# Substitutions in a minibinder against a STAS/SEC14 domain-containing protein

The target was a STAS/SEC14 domain-containing protein from Archangiaceae.

Target sequence: MTIQREWKFGTHTAHFEQPDILWVKIHGETTLQDAIALSELYGELGNKHPYFVVTDLTDATSVETEAREHVSKSINPGWFLGSVYIGAGFVQKAVAKSLAFVHAMTGKLTFDMHFVATEPEARELIARERAQLSTRVA

Starting binder: DADDADDDDDDDDEEEVDEEDALELLAALDFVSEMVEDRMTDEDNAEIALSAFNTLRRTVQRMLDNGQYSSFPEVFDDKFWALLKALAASSQ

Computed backbone of the complex, before any changes:
Amino acid sequence: MTIQREWKFGTHTAHFEQPDILWVKIHGETTLQDAIALSELYGELGNKHPYFVVTDLTDATSVETEAREHVSKSINPGWFLGSVYIGAGFVQKAVAKSLAFVHAMTGKLTFDMHFVATEPEARELIARERAQLSTRVA
Amino acid sequence: DADDADDDDDDDDEEEVDEEDALELLAALDFVSEMVEDRMTDEDNAEIALSAFNTLRRTVQRMLDNGQYSSFPEVFDDKFWALLKALAASSQ
């Protein structure tokens, strides 16, 4: 049995932090092939247990139209406890919020999307969300 | 210089938008509008959402036509997102 905790796809990387955080670092352009690899990773992990995904966009530049479409069509909302973006630019925020609105209106997503400036802020946010989820077990 | 003077939380950090950014946003708004049409089943909420995104698209197109982007961040302000959030909540 192999425990893989780090991944590379294109110029991007990801690593999994136990028990339930996937850290994704986007560097440069996201192509369709990158989006396919990322979507497969999301599902491989999420089909076992839901998790928080943190996406660092500080060094991100552009996303191919087909890559954006692929991720939007491939995401299973049951994979994620929540989604946090670090360093998102204005256009990235506008697009992400627009997509989240559509998913919420269709009743397909129940996770929160958050935008923060730093990793410590992302960790504080996740700690709060974990506490809330624990108190809702009933 | 002071540690929080002018560089980190001000107008320059609102990410000045250019023609290429506006074109990218138009393409994204077209895609989101297609998702609304394809995936939303509540006709009244879909119509409201499409109207909001069409208003943004027309505004972005006007900025492209005039070559002036100074009000661009204000169009996508917190009031707009609060409206969308309220629409999502009311559809529950």
């Amino acid at each position: 049995m192999t425990i893989q905790r780090e991944w590379k796809f294109g110029t991007h990387t990801a690593h999994f932090e136990q028990p339930d955080i996937l850290w994704v670092k986007i560097h440069g352009e996201t192509t369709l092939q990158d989006a396919i690899a990322l979507s497969e990773l999301y599902g491989e992990l999420g089909n076992k247990h839901p998790y928080f995904v943190v996406t660092d966009l500080t060094d991100a530049t552009s996303v191919e139209t087909e890559a954006r479409e692929h991720v939007s069509k491939s995401i299973n909302p049951g994979w994620f406890l929540g989604s946090v973006y670090i360093g998102a630019g204005f256009v990235q925020k506008a697009v992400a919020k627009s997509l989240a609105f559509v998913h919420a209106m269709t009743g397909k997503l129940t996770f929160d999307m958050h935008f923060v400036a730093t990793e410590p802020e992302a960790r504080e946010l996740i700690a709060r969300e974990r506490a809330q989820l624990s108190t809702r077990v009933a | 210089d002071a540690d929080d003077a002018d560089d980190d939380d001000d107008d320059d950090d609102e990410e000045e938008v250019d023609e290429e950014d506006a074109l990218e946003l138009l393409a994204a708004l077209d895609f989101v509008s297609e998702m609304v049409e394809d995936r939303m089943t509540d006709e009244d909420n879909a119509e409201i959402a499409l109207s909001a995104f069409n208003t943004l698209r027309r505004t972005v197109q006007r900025m492209l036509d005039n070559g002036q982007y100074s009000s661009f961040p204000e169009v996508f302000d917190d009031k707009f997102w609060a409206l969308l959030k309220a629409l999502a909540a009311s559809s529950q």

All structures and outcomes here came from computational prediction, and none was measured at the bench.

## A to L at position 5, D to N at 77, W to R at 81

Predicted affinity rose sharply, and this variant became the working design. In binder helix 4, W81 had rested against target A94, K97 and S98. R81 made no lasting contact, nor did L5, and N77 only grazed the surface. However, binder P73, F80 and L83 now met target F90, K97 and F101, respectively. Removing the bulky indole may have let the helix resettle, though no substitution was tested alone.

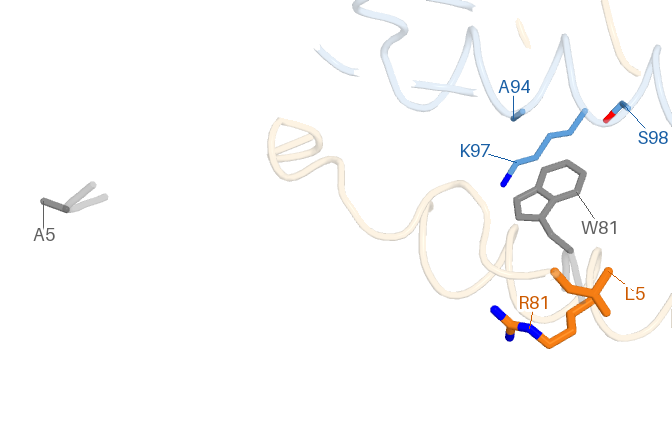
W to R at position 81 and A to L at 5, with target A94, K97 and S98 (old side chains gray, new orange, target blue). In every panel, a dashed line is a polar contact in that particular model; the text counts only contacts that most of the models share.

## L to E at position 25, R to L at 39

This variant underperformed badly in silico and could not be placed reliably on the target. In binder helix 2, L25 had contacted target A94, and R39 target T106. Burying a carboxylate at position 25 was a plausible cause.

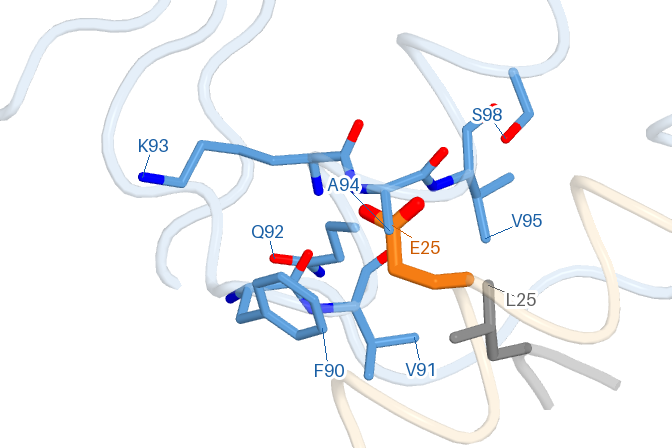
L to E at position 25, overlaid on the earlier pose, with target F90, A94 and V95.

## L to I at position 25, A to V at 49, P to A at 73

Predicted affinity was essentially unchanged, so the working design stayed. Binder I25 kept target A94 and added F90, V49 in helix 3 reached target M105 as well as F101, and A73 still met target F90. The extra nonpolar contacts brought no net benefit.

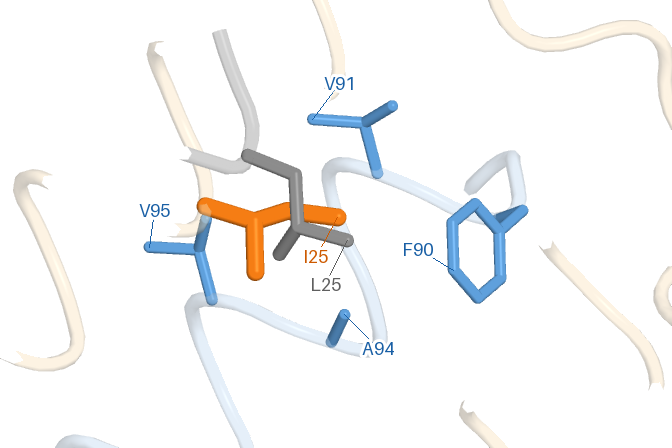
L to I at position 25, with target F90, V91, A94 and V95.

## F to L at position 31, V to I at 36, R to W at 39

These helix 2 substitutions were predicted to stabilize the complex and were carried forward. Where R39 had met only target T106, W39 also covered K73, V102 and H103. L31 kept target E69 and L99 while trading S72 for R68, and I36 remained peripheral. Binder D9 and E34 gained salt bridges to target K97 and K73. The broad indole probably helped, but its share could not be separated.

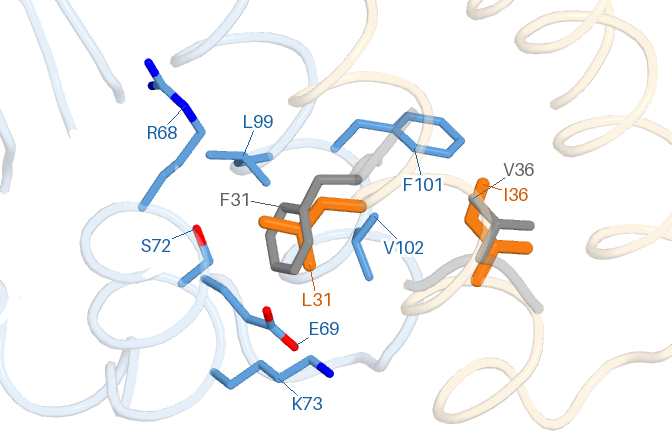
F to L at position 31 and V to I at 36, with target R68, E69, L99 and V102.

## V to A at position 17, L to V at 25, F to V at 53

The variant was inferior by the score and was dropped. Binder loop residue A17 lost target F90, V25 only brushed target A94 and its neighbors, and V53 kept target F101 but lost S98. All three side chains had shrunk, which likely loosened the hydrophobic packing.

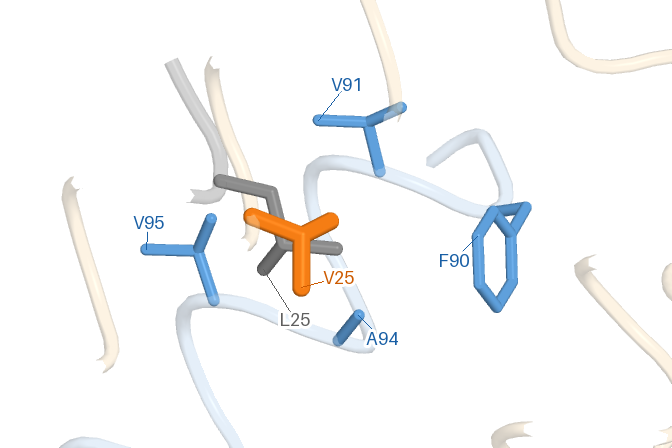
L to V at position 25, with target F90, V91, A94 and V95.

## A to I at position 49, F to M at 76

Predicted affinity fell steeply, and no dependable binding mode emerged. Binder A49 had sat against target F101, and F76 against target F90 and A94. Isoleucine may have crowded the first site, or flexible methionine may have replaced the ring poorly at the second.

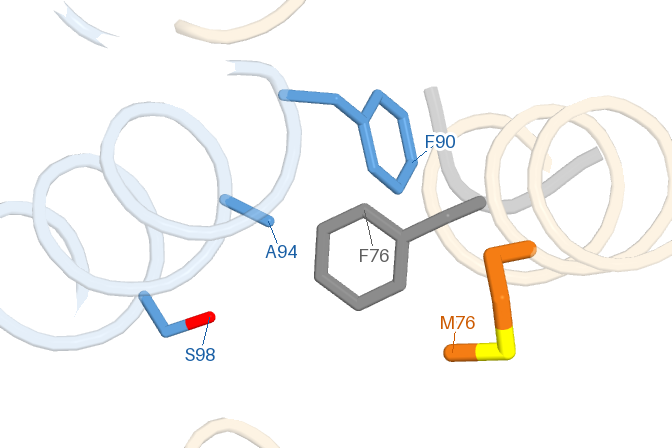
F to M at position 76, with target F90, A94 and S98.

## E to V at position 15, E to V at 24, D to K at 78

This combination was predicted to destabilize the complex severely, leaving its geometry uncertain. Binder E15 had hydrogen-bonded to the backbone of target F90, and E24 had formed a salt bridge with target R68. A valine side chain could do neither, which seemed a likelier cause than reversing the charge of D78, a binder residue without stable target contact.

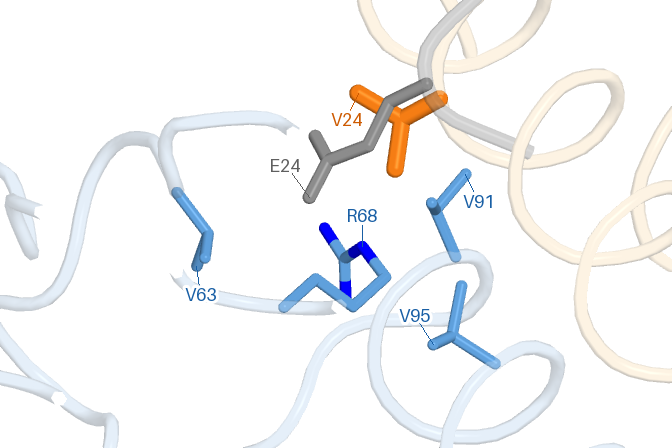
E to V at position 24, overlaid on the earlier pose, with target R68, V91 and V95.

## D to E at position 38

This single substitution outperformed the working design in silico and was adopted. In binder helix 2, D38 had made no persistent contact, whereas E38 formed a salt bridge with target K73. Binder W39 also picked up target K108. One extra methylene apparently brought the same charge within reach of its partner.

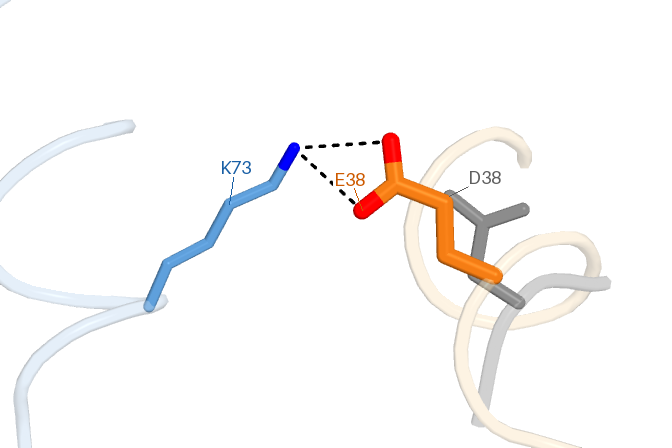
D to E at position 38, with target K73.

## D to S at position 1, L to Y at 87

The pair was superior by the score and joined the working design. In binder helix 4, L87 had touched target F101, while the larger Y87 spanned F101 and M105, both good partners for an aromatic ring. Position 1 made no steady contact before or after, so tyrosine was the likelier, though unproven, contributor.

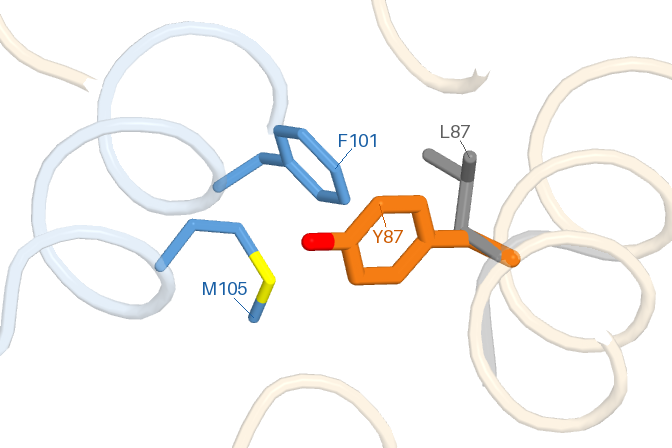
L to Y at position 87, with target F101 and M105.

## D to S at position 7, E to K at 38, F to P at 76

Predicted affinity fell drastically, and the binder had no trustworthy placement. K38 put a positive charge where glutamate had paired with target K73. P76 removed the ring lying on target F90 and A94 and could have distorted binder helix 4. Either might have sufficed, while binder D7 had held no regular contact.

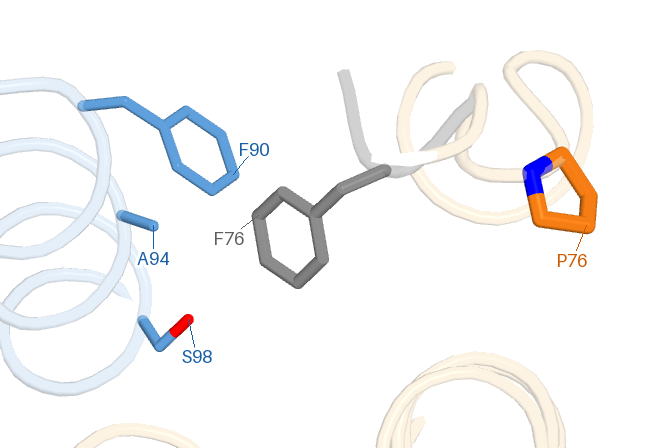
F to P at position 76, overlaid on the earlier pose, with target F90, A94 and S98.

## A to V at position 49

On its own, this substitution was far inferior by the score. V49 again added target M105 to F101, but binder E34 lost its bridge to target K73, and binder E24 and M35 lost target V91 and L99. Valine had been tolerated in an earlier combination, before Y87 occupied the same patch, so crowding may have depended on its neighbors.

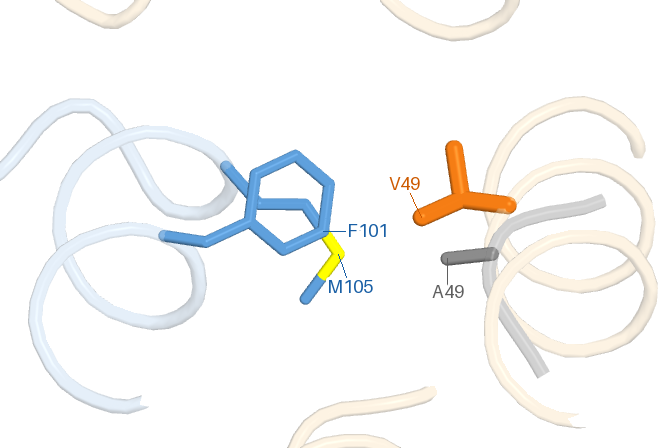
A to V at position 49, with target F101 and M105.

## V to A at position 32

The variant performed about equally in silico and was not kept. In binder helix 2, V32 had packed against target S98, L99 and V102, which alanine merely skimmed. Binder F53 gained target V102, perhaps compensating.

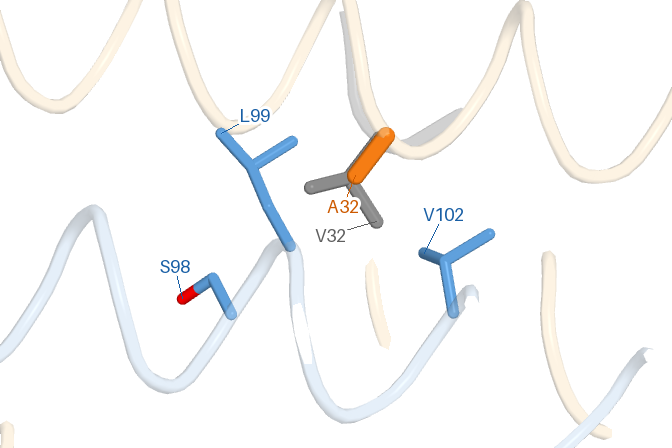
V to A at position 32, with target S98, L99 and V102.

## V to H at position 17, A to V at 49, A to V at 88

Together these substitutions underperformed in silico. H17 preserved the contact with target F90, and position 88 stayed off the interface, but V49 met target M105 instead of F101. This fitted a preference for alanine at 49, although the contacts did not explain why the loss was milder than with V49 alone.

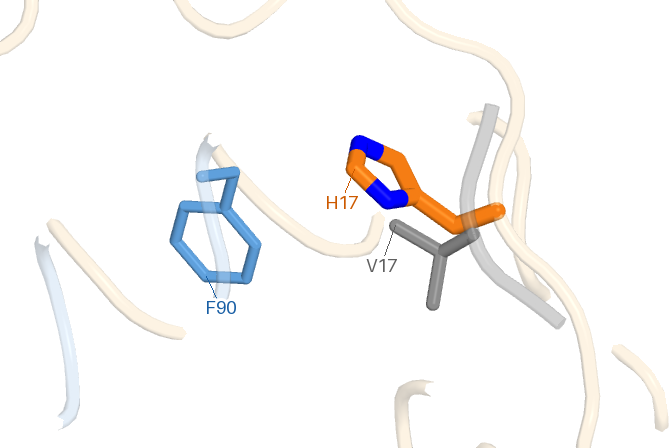
V to H at position 17, with target F90.

## W to N at position 39, A to V at 88

The pair was predicted to destabilize the complex greatly. Binder W39 had covered target K73, H103, T106 and K108, whereas small, polar asparagine scarcely reached the last two. With V88 still out of contact, loss of the indole was the probable cause.

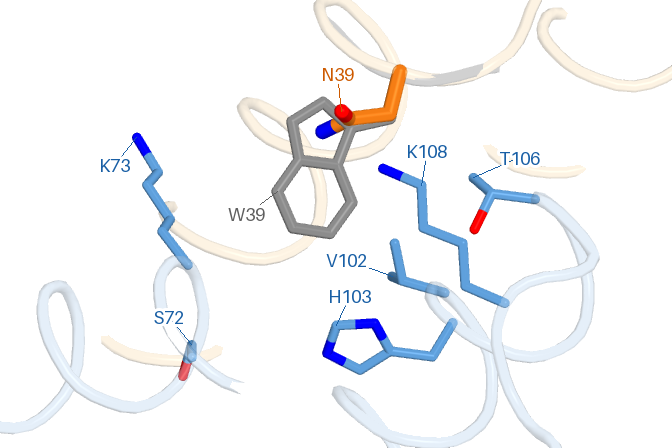
W to N at position 39, with target K73, H103, T106 and K108.

## A to L at position 2, V to H at 17, M to L at 40

Predicted affinity fell with this variant. L2 in binder helix 1 gained target F101 and A104, while loop residues H17 and L40 kept target F90 and M105. Binder W39 lost target K108, and A49 lost target F101, but these mixed changes singled out no substitution.

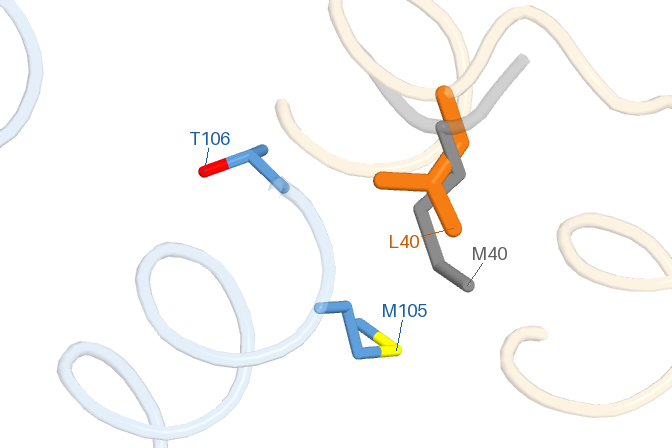
M to L at position 40, with target M105 and T106.

## E to Q at position 15, L to I at 31

By the score, this variant was inferior to the working design. Q15 retained the hydrogen bond to the target F90 backbone, while I31 kept target R68 and E69 but lost L99. Beta branching may have spoiled that fit, or the neutral amide may have made a weaker hydrogen bond.

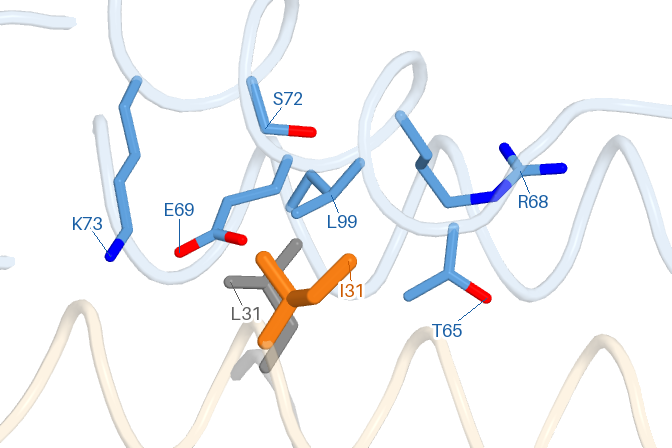
L to I at position 31, with target R68, E69 and L99.

## A to D at position 27, W to N at 39, F to Y at 76

This variant underperformed in silico. Binder D27 and Y76 added hydrogen bonds to target T65 and S98, and Y76 preserved the ring's packing, but N39 held only target T106. The new polar contacts apparently did not make up for the missing tryptophan.

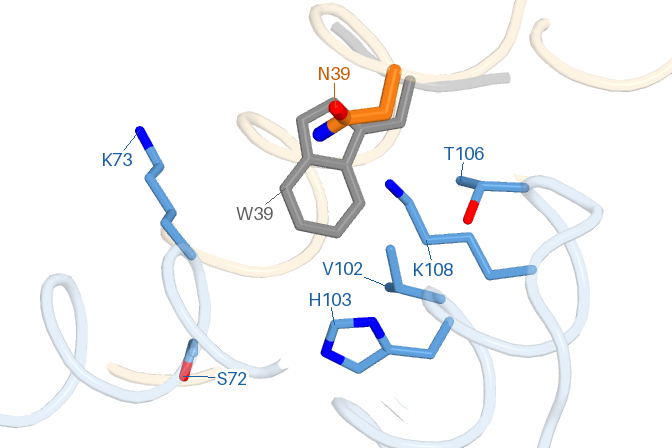
W to N at position 39, with target K73, V102, H103 and T106.

## E to F at position 24, L to K at 31, F to Q at 80

Predicted affinity fell heavily, with no credible docking arrangement. F24 removed the charge that had paired with target R68, K31 put a cation near target R68 and L99, and Q80 replaced a ring that had lain along target K97 and S98. Any of these could have contributed.

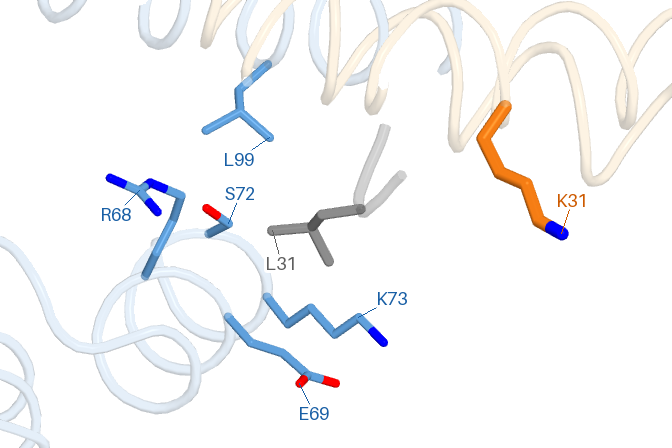
L to K at position 31, overlaid on the earlier pose, with target R68, E69 and L99.

## The final design and what the target favored

The best design was the variant that introduced S1 and Y87, which also carried L5, L31, I36, E38, W39, N77 and R81 from earlier steps. Its predicted affinity was far above that of the starting binder, and its interface was modelled with confidence.

Final binder: SADDLDDDDDDDDEEEVDEEDALELLAALDLVSEMIEEWMTDEDNAEIALSAFNTLRRTVQRMLDNGQYSSFPEVFNDKFRALLKAYAASSQ

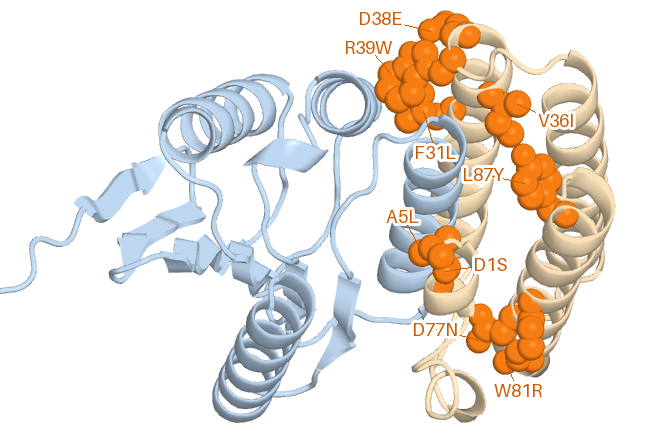
The final complex, with the target pale blue, the binder pale orange and side chains that differ from the start as orange spheres.

The predictions favored a hydrophobic face along the target helix from F90 to T106. Binder V17, L25, F72 and F76 gathered around target F90, L31 met target L99, and F80 lay along target K97 and S98. Binder F53, L84 and Y87 surrounded target F101, with a small alanine preferred at position 49. A broad aromatic at binder position 39 covered target K73, H103, T106 and K108.

Around that face, the predictions favored glutamates: binder E15 at the target F90 backbone, E24 opposite target R68, and E34 and E38 opposite target K73. They disfavored extra bulk at binder position 49 in the final setting. On the evidence of combined substitutions, they also disfavored charge at 25 or 31, a small polar residue at 39, loss of the ring at 76, removal of the paired acids, and shrinking several packing residues at once.